The starting design was an antibody Fv set against a Nudix hydrolase domain-containing protein from Bacillota, its heavy-chain loops lying across the target's strands and its light chain meeting a neighbouring loop.

Target: MKRDFAVAVKAIIVNKDKVLLLHRSKKEMESSYINRREPWDLPGGGLRFFENCPNGLLREIEEETGIIAKIIEPFNVYDVIKSNIHLTIITYICECDTYNVYLSSEHDAFYWLTLDEVRNSNIPKWLKREFEAALKKLK

Starting design: VH: QVQLQESGAEVMKPGASVKISCKATGYDLEYYRMEWMKQRPGGGLEYIGEIQPFFGITYYNEKFKGKATFTADTSSNTAYMQLSSLTSEDSAVYYCARLNGSQDYWGQGTTLTVSS VL: DIELTQSPATLSVTPGDSVSLSCRASQSVGRFLHWYQQKSHEPPRLLIKYASTRASGIPSRFSGSGSGTDFTLSINSVETEDFGMYFCGQSSQRVHTFGGGTKLEIK

Folding the sequences together gives this model.
């Protein structure tokens, strides 16, 4: 059985006191090799073979949200390992100057959340930690 | 198939309150913003505001603060708008809508008539 | 609030004619301008989203153009089913606003 490696880049996008959260479309969740059940997502996606992380991230952000973002810094690296794929995910803190989003077909809702709204929500704890760190970093 | 079904037409007296329901089928209302619109006869649409049920967030157009109140019941997949202290100015068709994606979904409209 | 001004208020045409409807915003809305058709006793029907993206199931004779403050809905070769009211709406600001409408009627 062939085993593949891939890299994905994801963005925690901050504008003033809010972070951007996306909701995956039902079609996108059903077609996912990695996670078919998690509805919450960050902008981003897989790198192309000849593409470096910053360029891939900015491309994915614009394609998925219409946002022209500024990369501030890499934030976290983690892995999802399945029987036929090892996916390394690199998360970046990014900034933008608009709240206006137009979505690709991969996502069907978006939210701009304050720190209090993040804390009081039922989103996964790992995502809360990343959002809190990004908001505090760009305070 | 996404569908929004509103409650039926209402005839009310001035000073009363009314609660319009909007039942969603084909998706989980919890994860999507629901907007509410007013349309007077022969007139354009007015945005009343919205509710984001998963996060418990409501926003009201300043024009409708104190007039409209939004709630949602995720167990019945139904959003609600209450209009209080009714006057003849509240006579209109009211729509619920899910507009934050590539597709729009609108309720069929609820006609409210406020007459003395 | 962003005011949307539609012109003309009424447009009288013969089926087969091509027409343009105008929507002007009091300040820039970027591409966050949407076009709707509304027939009597029906909810609005989305035609064009984000200035130029045709909604699913909308015939190719409908197209949208513009950005910022000036927007146009074009209908090439009007069909009898196209008569009715047309509204623009903006979602660039938290308070969504709508134009007063253009009535497309048979000449």
């Amino acid at each position: 059985m062939k085993r593949d490696f891939a890299v994905a880049v994801k963005a925690i996008i901050v504008n003033k006191d809010k972070v951007l959260l996306l909701h995956r479309s039902k079609k996108e969740m059903e077609s996912s090799y990695i996670n078919r059940r998690e509805p919450w997502d960050l902008p981003g996606g897989g790198l192309r073979f000849f593409e470096n992380c910053p360029n891939g991230l900015l491309r994915e952000i614009e394609e998925e949200t219409g946002i022209i973002a500024k990369i501030i810094e890499p934030f976290n690296v983690y892995d999802v390992i399945k029987s036929n794929i090892h996916l390394t995910i690199i998360t970046y803190i990014c900034e933008c100057d608009t709240y206006n989003v137009y979505l690709s077909s991969e996502h069907d809702a978006f939210y701009w959340l304050t720190l209090d709204e993040v804390r009081n929500s039922n989103i996964p704890k790992w995502l809360k930690r990343e959002f809190e760190a990004a908001l505090k970093k760009l305070k | 198939q996404v569908q929004l079904q509103e409650s039926g037409a209402e005839v009310m007296k001035p000073g009363a309150s009314v609660k319009i329901s909007c039942k969603a089928t084909g998706y989980d209302l919890e994860y999507y913003r629901m907007e509410w619109m007013k349309q007077r006869p022969g007139g354009g649409l007015e945005y009343i505001g919205e509710i984001q049920p998963f996060f418990g967030i409501t926003y009201y157009n300043e024009k409708f603060k104190g007039k409209a109140t939004f709630t949602a019941d995720t167990s019945s997949n139904t959003a609600y708008m209450q209009l209080s202290s009714l006057t003849s100015e509240d006579s209109a068709v009211y729509y619920c809508a899910r507009l934050n994606g590539s597709q729009d979904y609108w309720g069929q409209g609820t006609t409210l008539t406020v007459s003395s | 609030d962003i005011e949307l001004t539609q012109s003309p208020a009424t447009l009288s045409v013969t089926p087969g004619d091509s027409v343009s409807l105008s929507c002007r915003a009091s300040q820039s809305v970027g591409r966050f301008l949407h076009w709707y058709q509304q027939k009597s006793h029906e909810p609005p029907r989305l035609l064009i989203k984000y200035a130029s993206t045709r909604a699913s199931g909308i015939p190719s004779r409908f197209s949208g153009s513009g950005s910022g403050t000036d927007f146009t809905l074009s209908i090439n070769s009007v069909e009898t089913e196209d008569f009715g009211m047309y509204f623009c709406g903006q979602s660039s600001q938290r308070v969504h606003t709508f134009g007063g409408g253009t009535k497309l009627e048979i000449k």

A structure prediction model generated every structure and outcome here; nothing was measured. Numbering runs sequentially along each chain, rather than by an antibody scheme. Binder residues are marked VH or VL, and unmarked residues are the target's.

## Candidate 1

The first swaps were VH p.Phe55Tyr/p.Asn100Asp and VL p.Arg31Ser. VH Phe55, in CDR-H2, lay against Trp40, Tyr111, Leu113, Ser121 and Ile123; VH Asn100 grazed Asp108, Ala109 and Phe110; VL Arg31 rested on Tyr102. So changed, the binder was predicted to bind far less readily, with no reliable pose. A hydroxyl in a largely hydrophobic patch, or an acid near Asp108, may have been costly.

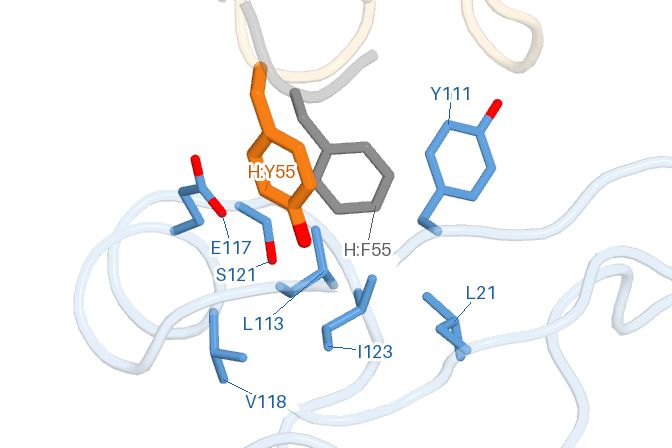
VH p.Phe55Tyr laid onto the earlier pose near Tyr111, Leu113 and Ile123, with the old side chain gray, the new orange and the target blue. The close-ups each come from a single predicted structure, whose polar contacts are dashed; only those that persist from model to model count as bonds in the text.

## Candidate 2

Next came VH p.Tyr31Asp/p.Phe54Ser and VL p.Arg31Tyr. VH Tyr31, in CDR-H1, touched His23 and Trp40 and hydrogen-bonded through its backbone to Tyr111; VH Phe54 covered Trp40, Asn122 and Ile123. Predicted binding was severely impaired relative to the incumbent, and placement was uncertain. Removing two rings from Trp40 was a plausible cause.

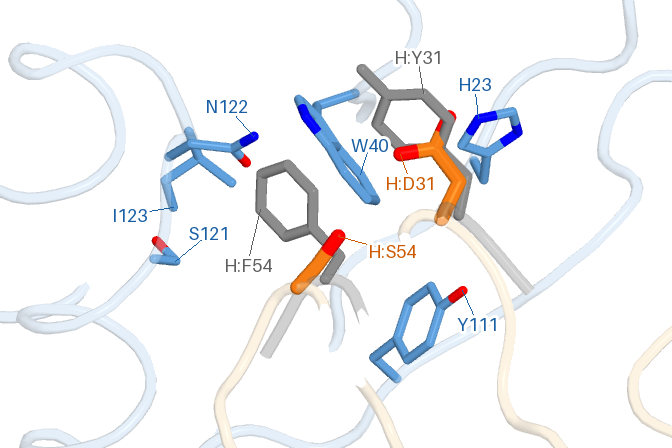
VH p.Tyr31Asp/p.Phe54Ser with His23, Trp40 and Ile123.

## Candidate 3

VH p.Gln52Leu and VL p.Ser91Asn replaced a glutamine lying against Tyr111 and a serine brushing Asn100. The computed result was a large loss against the incumbent. No dependable pose emerged, and those modest contacts did not explain why.

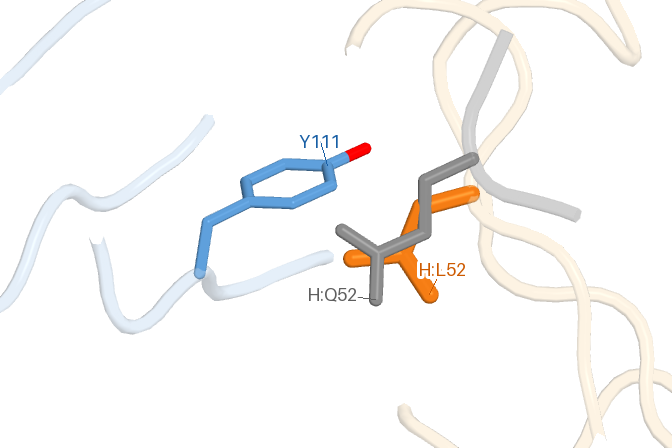
VH p.Gln52Leu beside Tyr111.

## Candidate 4

VH p.Tyr31Asp/p.Phe54Trp changed two rings that touched Trp40, while VL p.Ser92Gly removed a side chain skimming Asn100. The modelled association was much weaker than the incumbent's, with no trustworthy pose. Tryptophan may have been too bulky for the spot.

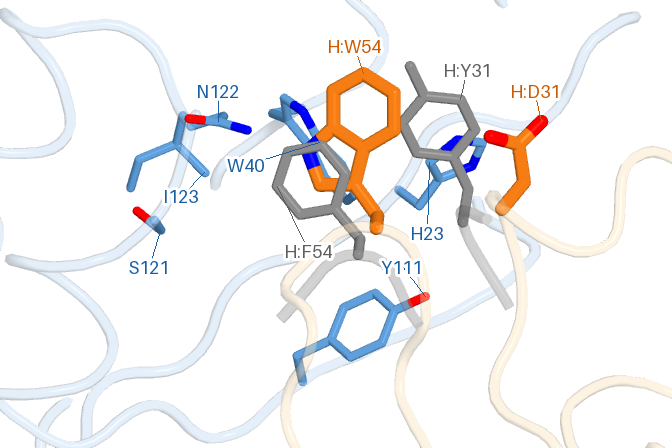
VH p.Tyr31Asp/p.Phe54Trp with His23, Trp40 and Asn122.

## Candidate 5

VH p.Tyr31Lys and VL p.Arg31Met altered the partners of His23 and Tyr102, respectively. Predicted affinity fell steeply, and the Fv could not be placed with confidence. A positive charge may have suited the surroundings of His23 poorly, though the VL swap could equally have mattered.

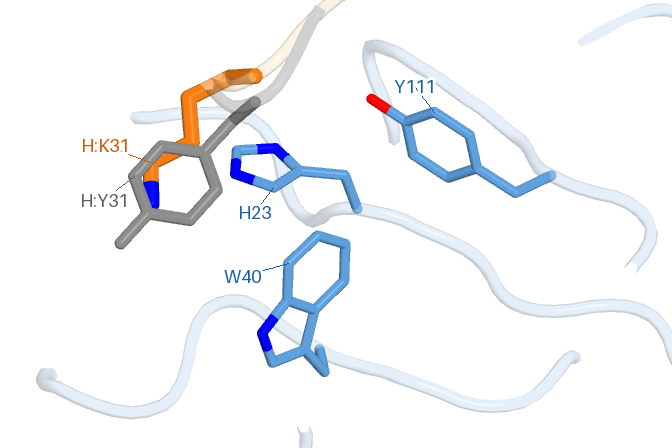
VH p.Tyr31Lys with His23, Trp40 and Tyr111.

## Candidate 6

VH p.Tyr31Asp/p.Tyr32Leu replaced both CDR-H1 tyrosines, the second of which lay against His23, Asp108 and Ala109 and hydrogen-bonded to Asp108. The modelled grip loosened. VH Asp31 kept its predecessor's contacts and added a hydrogen bond to His23, whereas VH Leu32 reached only His23. The lost hold on Asp108 and Ala109 was the likelier cause.

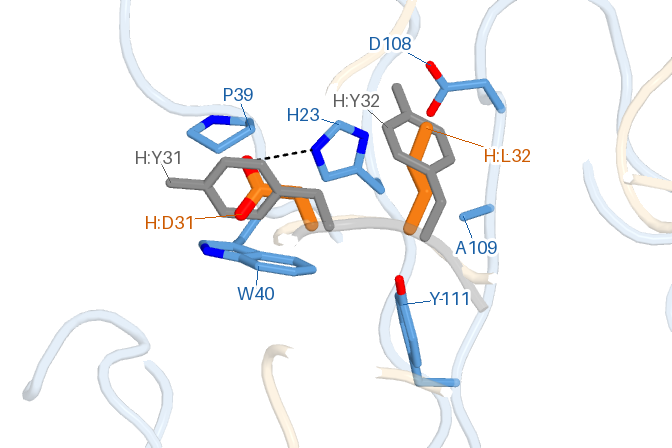
VH p.Tyr31Asp/p.Tyr32Leu with His23, Asp108 and Ala109.

## Candidate 7

VH p.Phe55Trp enlarged the ring against Tyr111 and Leu113, and VL p.Arg31Phe/p.Tyr50Gln changed two residues resting on Tyr102. This binder was expected to bind far less readily and had no convincing pose. Crowding in the hydrophobic patch or poorer packing at Tyr102 could have accounted for that.

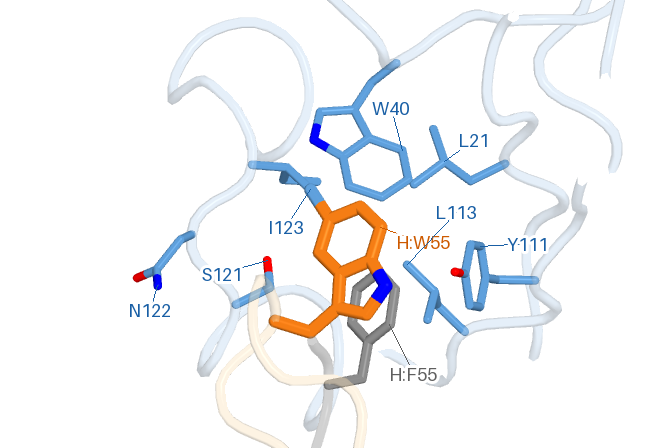
VH p.Phe55Trp among Trp40, Tyr111, Leu113 and Ile123.

## Candidate 8

VH p.Phe54Gly/p.Ile57Gly and VL p.Arg31Gln changed residues touching the Trp40 patch, Glu117 and Tyr102, respectively. Predicted binding was badly impaired, and the pose was unresolved. The glycines probably sacrificed packing and made CDR-H2 more flexible.

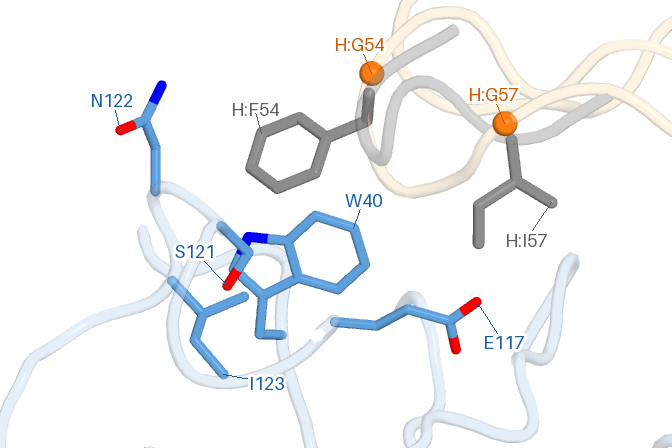
VH p.Phe54Gly/p.Ile57Gly laid onto the earlier pose near Trp40, Glu117 and Ile123.

## Candidate 9

VH p.Gln52Glu/p.Ile57Lys put charges where glutamine had met Tyr111 and isoleucine had met the helix residue Glu117. The computed result was a gain, and this pair became the incumbent. VH Glu52 still lay against Tyr111, while VH Lys57 formed a salt bridge with Glu117 and a hydrogen bond to the Trp112 backbone. An unfavourable approach of VL Arg94 to Lys18 also disappeared. Giving Glu117 an opposite charge probably helped, although neither swap was tested alone.

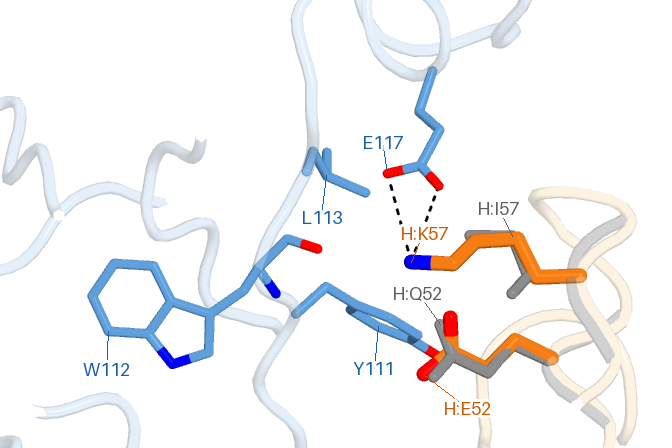
VH p.Gln52Glu/p.Ile57Lys with Tyr111, Trp112 and Glu117.

## Candidate 10

In VH p.Arg33Leu/p.Phe55Leu/p.Arg98His, the first arginine had hydrogen-bonded to the Phe110 backbone, the phenylalanine had by now also reached Leu21, and the second arginine had grazed Asp108. The modelled association was far weaker than the incumbent's. VH Leu55 retained only Tyr111 and Leu113, neither arginine replacement held a steady contact, and VH Lys57 lost its bond to Trp112. Leucine apparently covered too little of the patch, and it could not replace arginine as a hydrogen-bond donor.

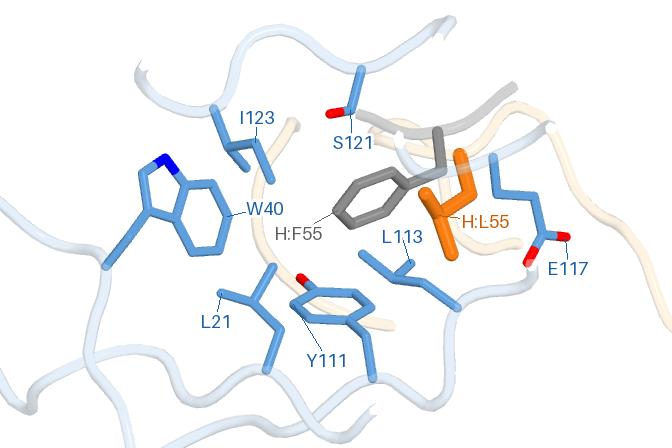
VH p.Phe55Leu among Leu21, Trp40, Tyr111 and Leu113.

## Candidate 11

VH p.Met34Thr/p.Ser102Gln changed two residues without steady target contact, and VL p.Phe32Leu replaced a ring against Asn100, Val101 and Tyr102. Predicted affinity rose, and all three swaps were carried forward.

VH Gln102, in CDR-H3, hydrogen-bonded to the Leu103 backbone and rested on Ser104. VL Leu32 gave up Val101, and VH Thr34 stayed clear of the target. VH Arg98 gained a salt bridge to Asp108, VL Tyr50 bonded to the Leu103 backbone, and the VL Arg31 backbone bonded to Tyr102. Hydrogen bonds from VH Tyr32 to Tyr111 and VH Lys57 to Trp112 were lost. Glutamine's reach and the smaller leucine may together have seated the target loop better.

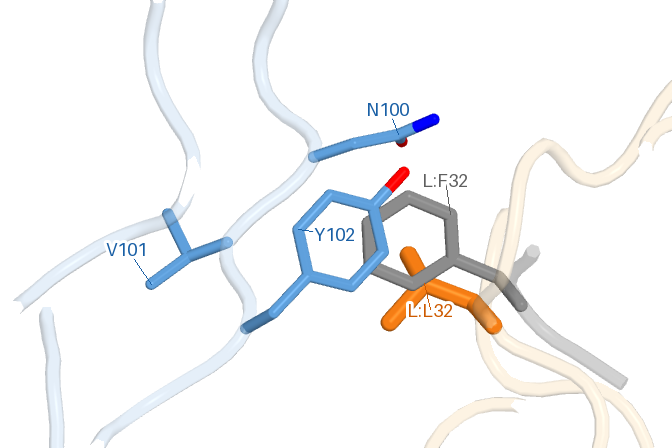
VL p.Phe32Leu with Asn100, Val101 and Tyr102.

## Candidate 12

VH p.Tyr31Asn/p.Phe55Tyr changed the rings lying against His23 and Leu113, respectively, both also touching Trp40. The predicted grip slackened greatly, leaving no reliable pose. As in the first candidate, the added hydroxyl was a suspect, but it was never isolated.

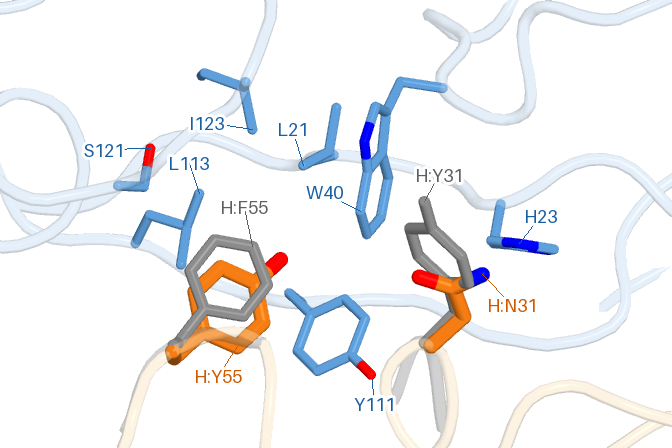
VH p.Tyr31Asn/p.Phe55Tyr laid onto the earlier pose near His23, Trp40 and Leu113.

## Candidate 13

VH p.Tyr31Ala/p.Phe54Val/p.Phe55Glu replaced three rings around Trp40. The binder was predicted to bind much less readily, and its position was uncertain. Lost aromatic packing and a charge in the hydrophobic patch were likely reasons.

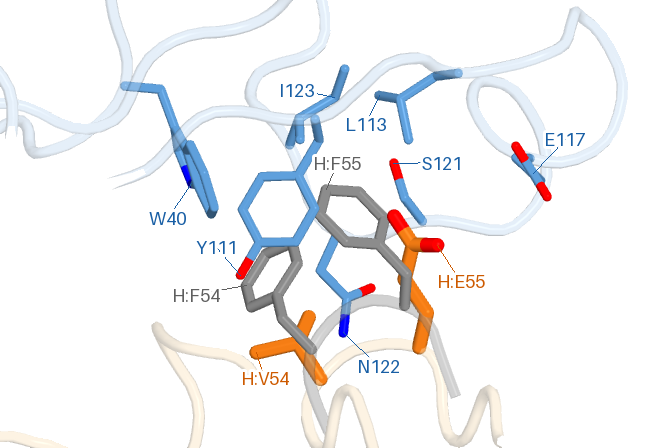
VH p.Phe54Val/p.Phe55Glu laid onto the earlier pose near Trp40, Leu113 and Ile123.

## Candidate 14

VH p.Tyr31Glu replaced the ring against His23 and Trp40. Alongside it, VL p.Arg31Lys/p.Thr53Val changed a partner of Tyr102 and a residue without steady contact. Predicted binding improved, making this the incumbent. VH Glu31 left Trp40 but hydrogen-bonded to His23 and kept its backbone bond to Tyr111. VL Lys31 preserved the Tyr102 contacts, VL Val53 made none, and VH Gly101 gained a backbone-to-backbone bond with Asp108. The new hydrogen bonds may have contributed, though other candidates that bonded to His23 this way did not improve.

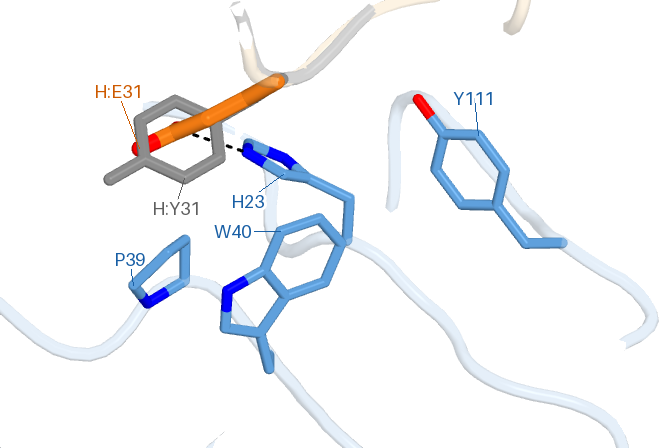
VH p.Tyr31Glu with His23, Trp40 and Tyr111.

## Candidate 15

VH p.Glu31Gln/p.Phe54Met/p.Gly101His altered the acid at His23, the ring over Trp40, Asn122 and Ile123, and the glycine bonded to Asp108. The computed result was a loss against the incumbent. VH Gln31 kept its bonds and added contact with Pro39 and Trp40, but VH Met54 missed Ile123 and VH His101 made no steady contact. VH Phe55 left Trp40, and the VH Arg98 salt bridge broke. New bonds from VH Asn100 and VH Gln102 to the target backbone apparently did not compensate for thinner packing and a rearranged CDR-H3.

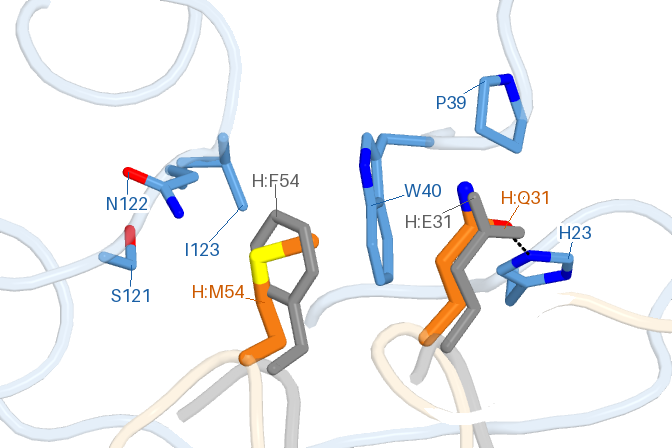
VH p.Glu31Gln/p.Phe54Met with His23, Trp40 and Ile123.

## The resulting design

Candidate 14 was best overall, with a confidently modelled interface and far better predicted binding than the start. It carried VH p.Tyr31Glu/p.Met34Thr/p.Gln52Glu/p.Ile57Lys/p.Ser102Gln and VL p.Arg31Lys/p.Phe32Leu/p.Thr53Val.

Final design: VH: QVQLQESGAEVMKPGASVKISCKATGYDLEEYRTEWMKQRPGGGLEYIGEIEPFFGKTYYNEKFKGKATFTADTSSNTAYMQLSSLTSEDSAVYYCARLNGQQDYWGQGTTLTVSS VL: DIELTQSPATLSVTPGDSVSLSCRASQSVGKLLHWYQQKSHEPPRLLIKYASVRASGIPSRFSGSGSGTDFTLSINSVETEDFGMYFCGQSSQRVHTFGGGTKLEIK

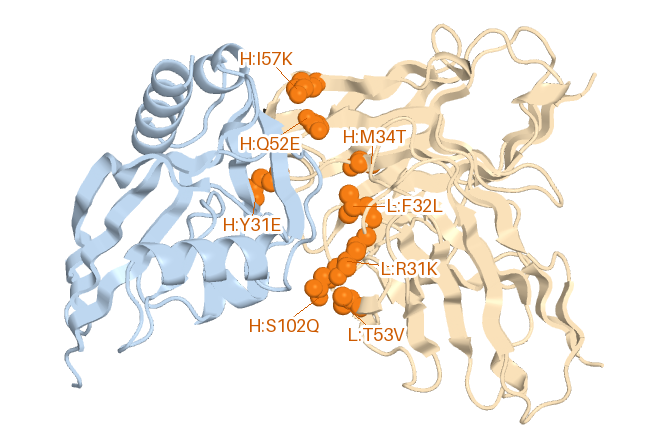
The whole final complex, with the target pale blue, the binder pale orange and side chains differing from the start as orange spheres.

Because swaps always came in groups, individual preferences remained inferences. The predictions favoured phenylalanines at VH 54 and 55, covering the patch around Trp40, Leu113 and Ile123. Around them, they favoured polar partners: VH Glu31 at His23, VH Tyr32 and VH Arg98 at Asp108, VH Arg33 at the Phe110 backbone, and VH Lys57 at Glu117. The target loop from Asn100 to Ser104 was best served by packing from VL Lys31 and VL Leu32, and by hydrogen-bond donors at VH Gln102 and VL Tyr50.

The predictions argued against replacing either phenylalanine, whether with something smaller, larger or more polar. They also disfavoured adding bulk at VH Gly101 or stripping Asp108 of its partners.